A binder for this site on the chemoreceptor glutamine deamidase CheD had to cover a chemically mixed surface. Strands carrying both basic and acidic side chains ran beside glycine-rich stretches that offered mostly backbone, with a few hydrophobic residues in the neighbouring loops. Nothing described here was made or assayed: structures and outcomes alike are computed predictions.

Target sequence: MSTTEAVVIKVGIADVKIARFPDTIRTSGLGSCVGLVLYDKEKQTAGLVHVMLPDSTLSKTAELNRAKYADTAVQTTIDMLIEAGCRKFALKAKLAGGSEMFKFKSTNDLMKIGPRNVLAIKEQLSLFNIPIISEDTGGSSGRTIEFEPKSCMLHIRTVKQGEKTI

Starting nanobody: EVKLVESGGGLVQPGGSLRLSCAASGSISSFDDMGWYRQTPGKQRDLVADIFDDGIAYYGDSVKGRFTISRDNTKNTVYLQMNSLKPEDTAVYYCYGLDFRGPEYWGQGTQVTVSS

The predicted pose of the binder on its target:
Amino acid sequence: MSTTEAVVIKVGIADVKIARFPDTIRTSGLGSCVGLVLYDKEKQTAGLVHVMLPDSTLSKTAELNRAKYADTAVQTTIDMLIEAGCRKFALKAKLAGGSEMFKFKSTNDLMKIGPRNVLAIKEQLSLFNIPIISEDTGGSSGRTIEFEPKSCMLHIRTVKQGEKTI
Amino acid sequence: EVKLVESGGGLVQPGGSLRLSCAASGSISSFDDMGWYRQTPGKQRDLVADIFDDGIAYYGDSVKGRFTISRDNTKNTVYLQMNSLKPEDTAVYYCYGLDFRGPEYWGQGTQVTVSS
């Protein structure tokens, strides 16, 4: 017996979750962080991961949070989708975020975390042969995003810019 | 009808502090995103600080380290603690709230003047 009431599954910073139709999946606080959606259209199932940093070598020791870093988050999301019944070869990606909202006065480009997150995620997607269908990255404003597994549309809200759908 | 009401603006000497607050009046359950922009005459509004419902905050470069944004989700209220104020911080400060599925709300603004 299926429920008729959809819920919005919220994904926090450095976390990952799975949603199936009729649910949607949302994350907020996308400044320099990147929200990555991996989805299987025919299974109407998606994973959303809120990535903070580009490289797990930036971990200060402690137990590794695999959702926090681009180089571990992509694989983790894929693994969760496969366990949820998705087909690896059918996975597609949409992403948003990676803005340059905080600028650190240090060495060259090492402190531009937003663009580095975007690049690192794209490198991982290429490694796993997952095509990027759409993206809304960069800029100077924070974003909230919500993905609908049935339509495969990613809705994006940014203050002063209204709603964007990709 | 939902309205955002700012308070706490005023005149302060350089190096001083002010605390702005902004509360939603009317029927709304929560905002995904709240924050502050500021505007000087003849210029577009500039981001001061942005805070999401999970508490993640972002700041404009010119105020980072001096201003702190916080929010109380149960009251739909956002706060801006402004320390080490400079004459360049003189502006009208606008509060905003964004409901993901709804409209974007803005306050009427509160004047902050930093002058000796």

Residues are numbered sequentially along each chain, not by an antibody scheme. Every replacement was made in the nanobody, and each mutant was built on, and compared with, the best design so far.

The first mutant was F31L+Y58T+L98T. Phe31 in CDR1 had no consistent contact, and Leu98 in CDR3 lay against the target's Arg157. Tyr58 in CDR2 hydrogen-bonded to the target backbone at Gly29 and Gly31 and rested on Met101 and Phe102. The combination was predicted to destabilize the complex greatly. No reliable binding mode emerged, and blame could not be assigned to any one replacement.

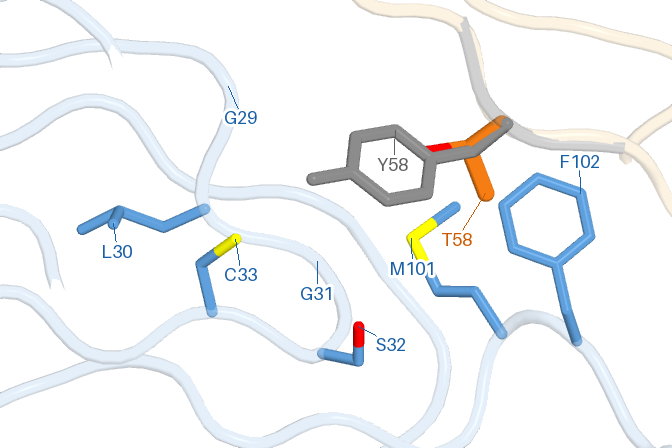
Y58T overlaid on the starting pose near target Gly29, Gly31, Met101 and Phe102, with the old side chain gray, the new one orange and target residues blue. Only one of the repeated predictions is pictured each time, with dashes for its possible hydrogen bonds; only those that persist from model to model count as bonds in the text.

L98T alone put a small polar side chain where leucine had met the target's Arg157. It underperformed in silico, and its placement was uncertain. The starting pose may have depended on leucine covering the arginine's aliphatic stem.

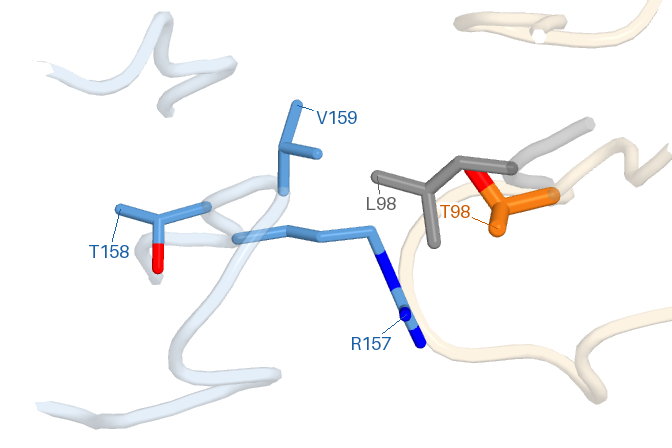
L98T beside target Arg157, Thr158 and Val159.

F100Y added a hydroxyl to the CDR3 ring that sat among the target's Arg26, Thr144, Ile145, Glu146, His155 and Arg157. This mutant was a far poorer predicted binder and could not be positioned with confidence. So enclosed a site plausibly had no room or partner for the hydroxyl.

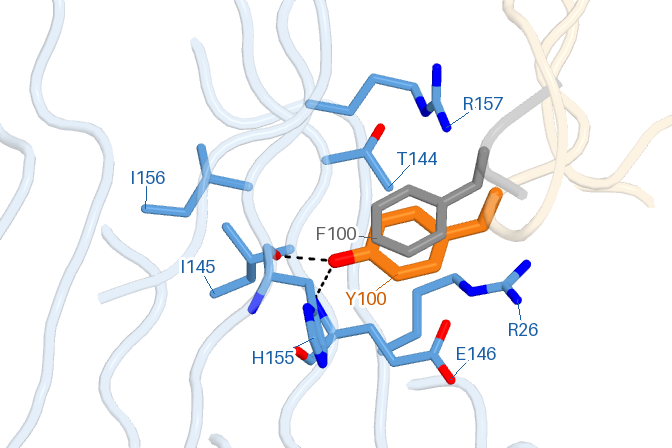
F100Y among target Arg26, Thr144, Ile145, Glu146, His155 and Arg157.

Y58T+L98T removed both the tyrosine at the target's Gly29, Gly31, Met101 and Phe102 and the leucine at Arg157. It was inferior by the score, again without a dependable pose. Since L98T alone had also fallen behind, this said little about Thr58.

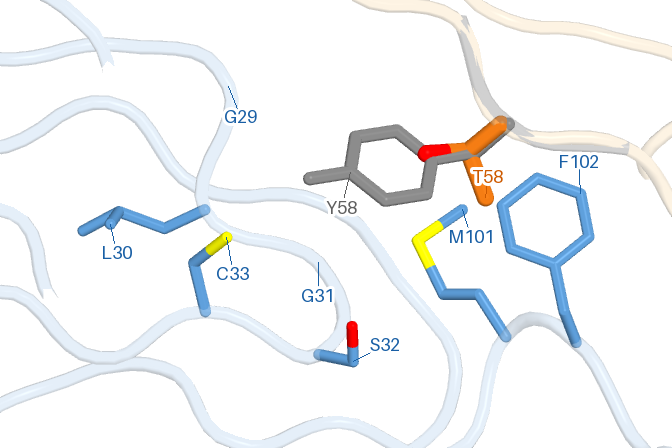
Y58T overlaid on the starting pose beside target Gly29, Gly31, Met101 and Phe102.

In D32F+Y59F, CDR1's Asp32 gave up a salt bridge with the target's Arg26, while CDR2's Tyr59 had only grazed Met101 and Phe102. The pair was predicted to be strongly deleterious, and no trustworthy complex formed. Exchanging a paired charge for a bulky ring seemed the likelier cause, though it was not isolated.

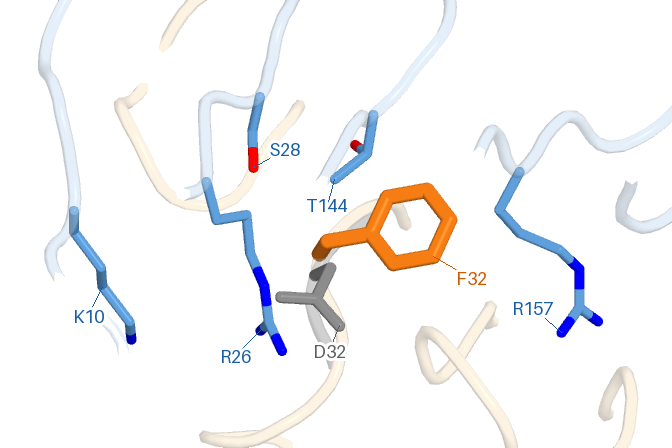
D32F near target Arg26, Ser28, Thr144 and Arg157.

D54N+I56V+L98T changed CDR2 and CDR3 together. Asp54 had brushed the target's Ile13 and Ser28, Ile56 had leaned on Ile13, and Leu98 on Arg157. The mutant outperformed the start in silico and became the best design so far. Asn54 hydrogen-bonded to the backbone of target Ser28, Val56 touched Ile13 and Gly29, and Thr98 stayed against Arg157.

The pose also shifted. The nanobody's Asp32 gained a hydrogen bond to target Thr144, Asp33 paired with Arg157, and Arg101 no longer sat near the like-charged Arg26. Binder Tyr96 left target Val159, and Phe100 lost its backbone hydrogen bond to Arg157. Because L98T had been unfavorable alone, the CDR2 pair probably enabled this better-matched arrangement, although their separate contributions remained unknown.

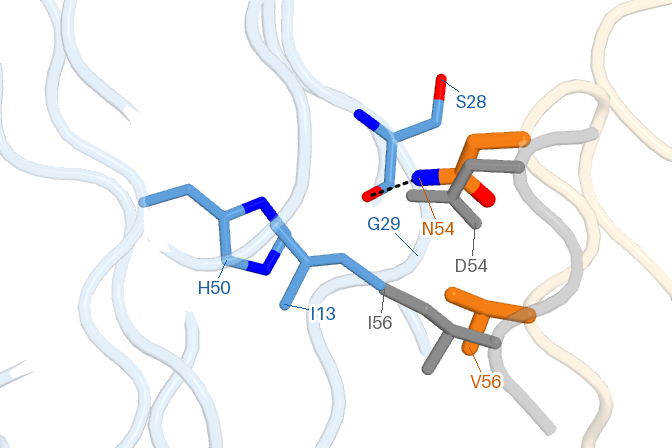
D54N and I56V beside target Ile13, Ser28, Gly29 and His50.

F31L was then tried alone, at a position still lacking any lasting contact with the target. It was predicted to be neutral and was not kept. Leucine likewise found no partner, consistent with a position outside the interface.

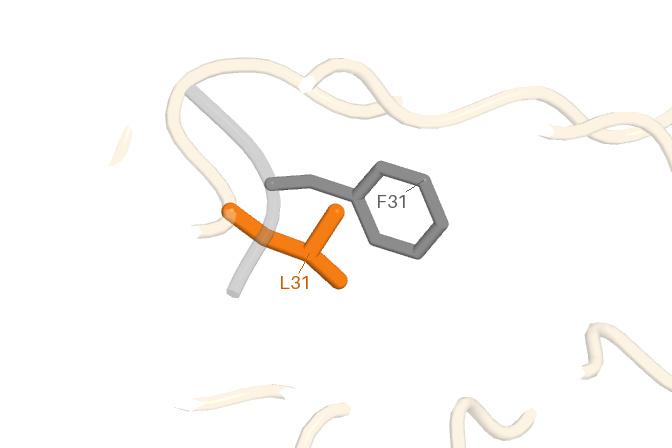
F31L, with no target residue close enough to be drawn.

D32W+Y58Q+G102N touched every CDR. Asp32 now engaged the target's Thr144 and Arg157, Tyr58 had no regular partner in the shifted pose, and Gly102 just reached target Glu163. The mutant underperformed by a wide margin in silico, leaving its binding mode unresolved. As with D32F, a large aromatic had displaced the aspartate, which made position 32 a suspect without clearing the others.

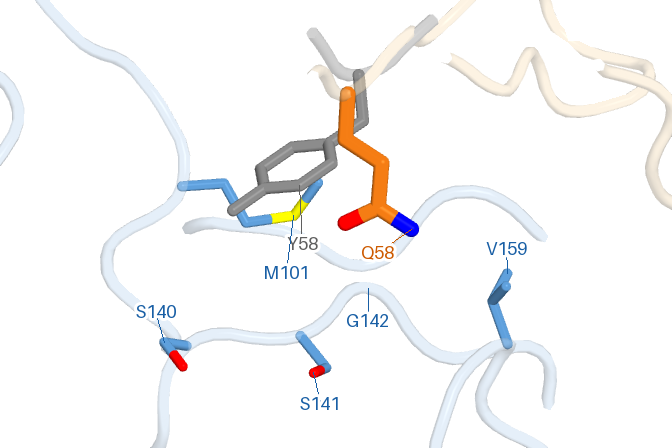
Y58Q near target Met101, Ser140, Ser141, Gly142 and Val159.

F52S+R101H altered two well-connected residues. Phe52 in CDR2 spanned the target's Ser28, Gly29, Gly142, Arg143 and Val159, and Arg101 in CDR3 paired with Glu148 while lying against His155. The prediction was a severe destabilization of the complex, with no credible pose. Serine could hardly cover the same surface, and histidine is shorter than arginine and mostly uncharged, so either might have been responsible.

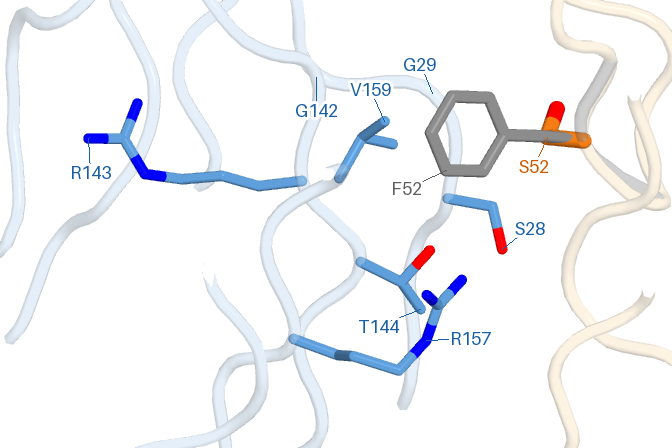
F52S overlaid on the preceding best pose, near target Ser28, Gly29, Gly142, Arg143 and Val159.

In V56I+T98A+E104L, Val56 had contacted the target's Ile13 and Gly29, Thr98 had contacted Arg157, and CDR3's Glu104 had been free of steady contacts. The result was a poorer predicted binder. Ile56 kept the same partners, but Ala98 and Leu104 only skimmed Arg157. Binder Tyr37 and Tyr96 reached target Val159, while Asp33 lost Arg157, Leu47 lost Lys160 and Phe52 lost Val159. Weaker engagement of Arg157 was a plausible cause.

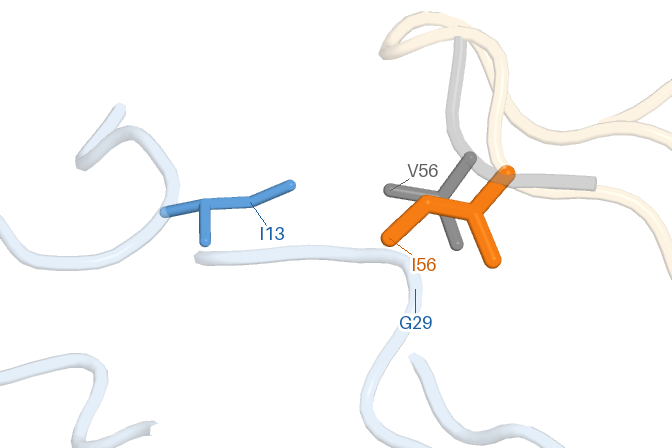
V56I beside target Ile13 and Gly29.

Y58N shortened a tyrosine that had no persistent contact in this design. It was predicted to be deleterious. Asn58 did hydrogen-bond to the backbone of target Gly142, and binder Leu47 and Phe100 picked up Val159 and Ile156, respectively. However, Asp33 again lost its salt bridge to Arg157 and Phe52 left Val159, which may have outweighed the gains.

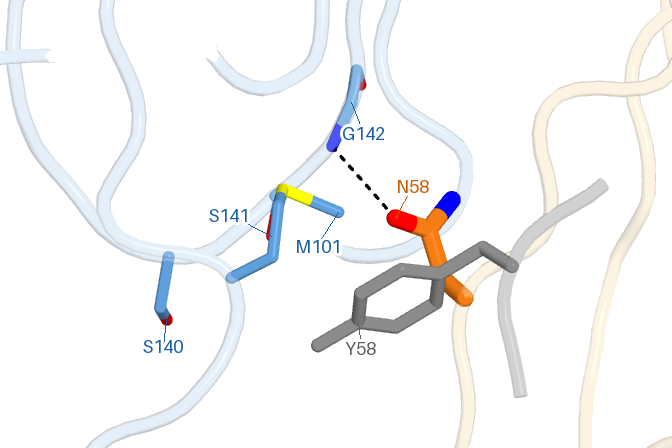
Y58N near target Met101, Ser140, Ser141 and Gly142.

D99I replaced a CDR3 aspartate that made no sustained contact with the target. It was superior by the score and was carried forward. Ile99 made no such contact either, but the backbone of binder Arg101 gained a hydrogen bond to target Glu163. The effect was presumably indirect, perhaps through loop shape or the removal of negative charge from a loop facing glutamates.

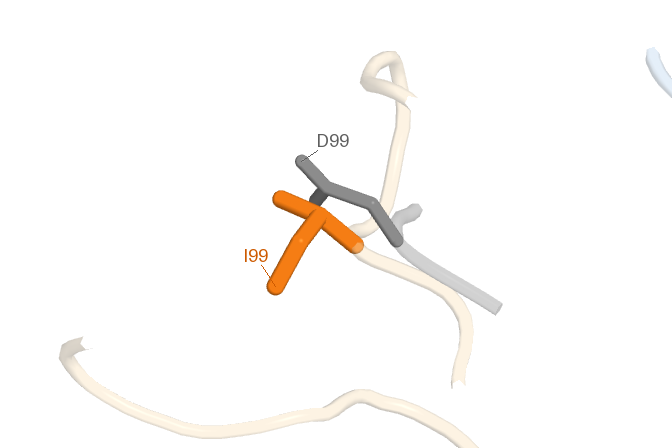
D99I, with no target residue close enough to be drawn.

Y58E put an acid where the tyrosine now rested on the target's Met101. In silico it performed about equally, so the best design so far stood. Glu58 kept Met101 and hydrogen-bonded to target Ser141 and the Gly142 backbone. Elsewhere, binder Leu47 gained target Val159, Asn54 gained the Gly29 backbone and Arg101 gained Glu146, while Phe52 lost Ser28 and Val159 and Asp53 lost Lys10. These exchanges apparently cancelled.

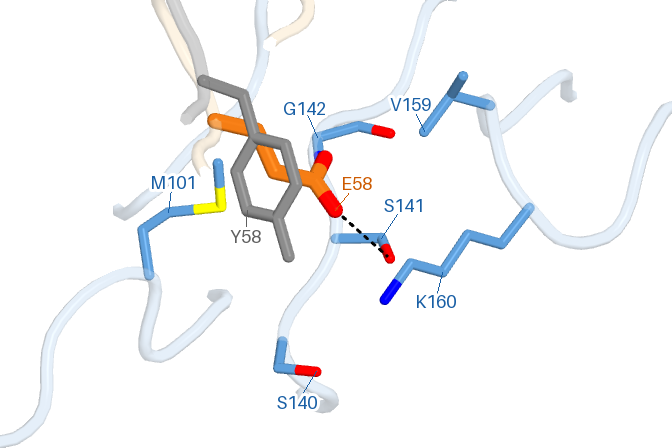
Y58E near target Met101, Ser141, Gly142, Val159 and Lys160.

F31L+Y58T revisited the non-contacting Phe31 and the tyrosine on the target's Met101. The pair was predicted to stabilize the complex and became the best design so far. Leu31 remained unengaged, whereas Thr58 nestled against target Ser141 and Val159 and hydrogen-bonded to the Gly142 backbone. Binder Asn54 gained a backbone hydrogen bond at target Gly29 and Val56 reached Gly31, though Asp53 lost Lys10 and Ser28, and Arg101 lost a hydrogen bond to His155.

Thr58 was the likelier contributor, since F31L had been neutral in an earlier design, but it was never tried alone. Asparagine and glutamate had also reached Gly142, so that bond was evidently insufficient. Unlike them, threonine touched target Val159 and left binder Phe52 in contact with it. Its earlier appearances had been in the starting design, where Tyr58 had more contacts to lose.

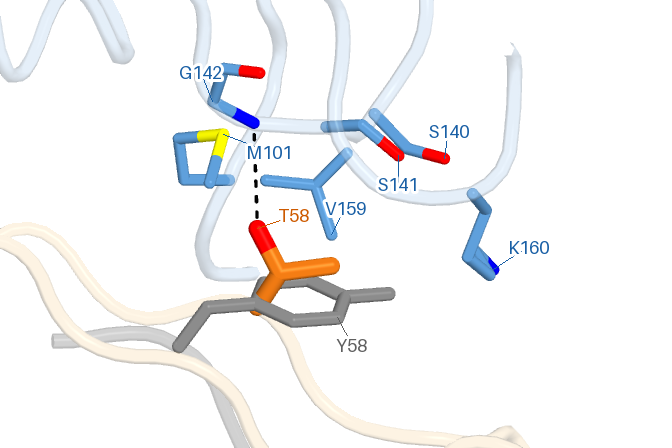
Y58T near target Met101, Ser141, Gly142, Val159 and Lys160.

R101K kept the charge of an arginine that bridged the target's Glu146 and Glu148 and lay against His155. It was a poorer predicted binder. Lysine retained all those contacts and added a backbone hydrogen bond to target Glu163, so the contacts did not explain the decline. Arginine's broad, flat guanidinium may simply have suited the spot better.

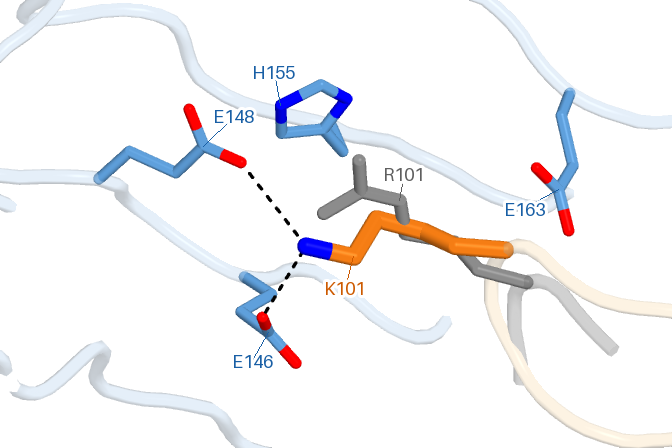
R101K among target Glu146, Glu148, His155 and Glu163.

The best design overall carried F31L+D54N+I56V+Y58T+L98T+D99I. It was a far better predicted binder than the start, with a confidently modelled interface.

Final nanobody: EVKLVESGGGLVQPGGSLRLSCAASGSISSLDDMGWYRQTPGKQRDLVADIFDNGVATYGDSVKGRFTISRDNTKNTVYLQMNSLKPEDTAVYYCYGTIFRGPEYWGQGTQVTVSS

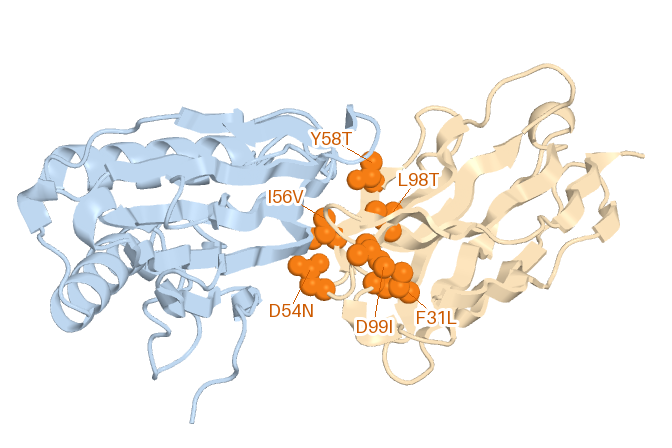
The final complex, with the target pale blue, the binder pale orange and side chains that differ from the start shown as orange spheres.

Taken together, the predictions favored a binder anchored by phenylalanines: Phe100 among the target's Arg26, Thr144, Ile145, Glu146, His155 and Arg157, and Phe52 across Gly29, Gly142, Arg143 and Val159. Polar side chains complemented them, with binder Asp33 facing target Arg157, Asp32 hydrogen-bonding to Ser28 and Thr144, and Arg101 meeting Glu146 and Glu148. The glycine-rich stretches suited compact CDR2 residues, namely Asn54, Val56 and Thr58, that approached the backbone closely. Thr98 served against target Arg157 only in company with the CDR2 changes, and isoleucine was preferred to aspartate at binder position 99.

The predictions disfavored tyrosine at binder position 100, lysine at 101 and asparagine at 58. Aromatics at 32, serine at 52, histidine at 101 and alanine at 98 also looked risky, though they appeared only in combinations. New contacts did not pay when they came at the expense of Asp33's salt bridge to target Arg157 or Phe52's hold on Val159.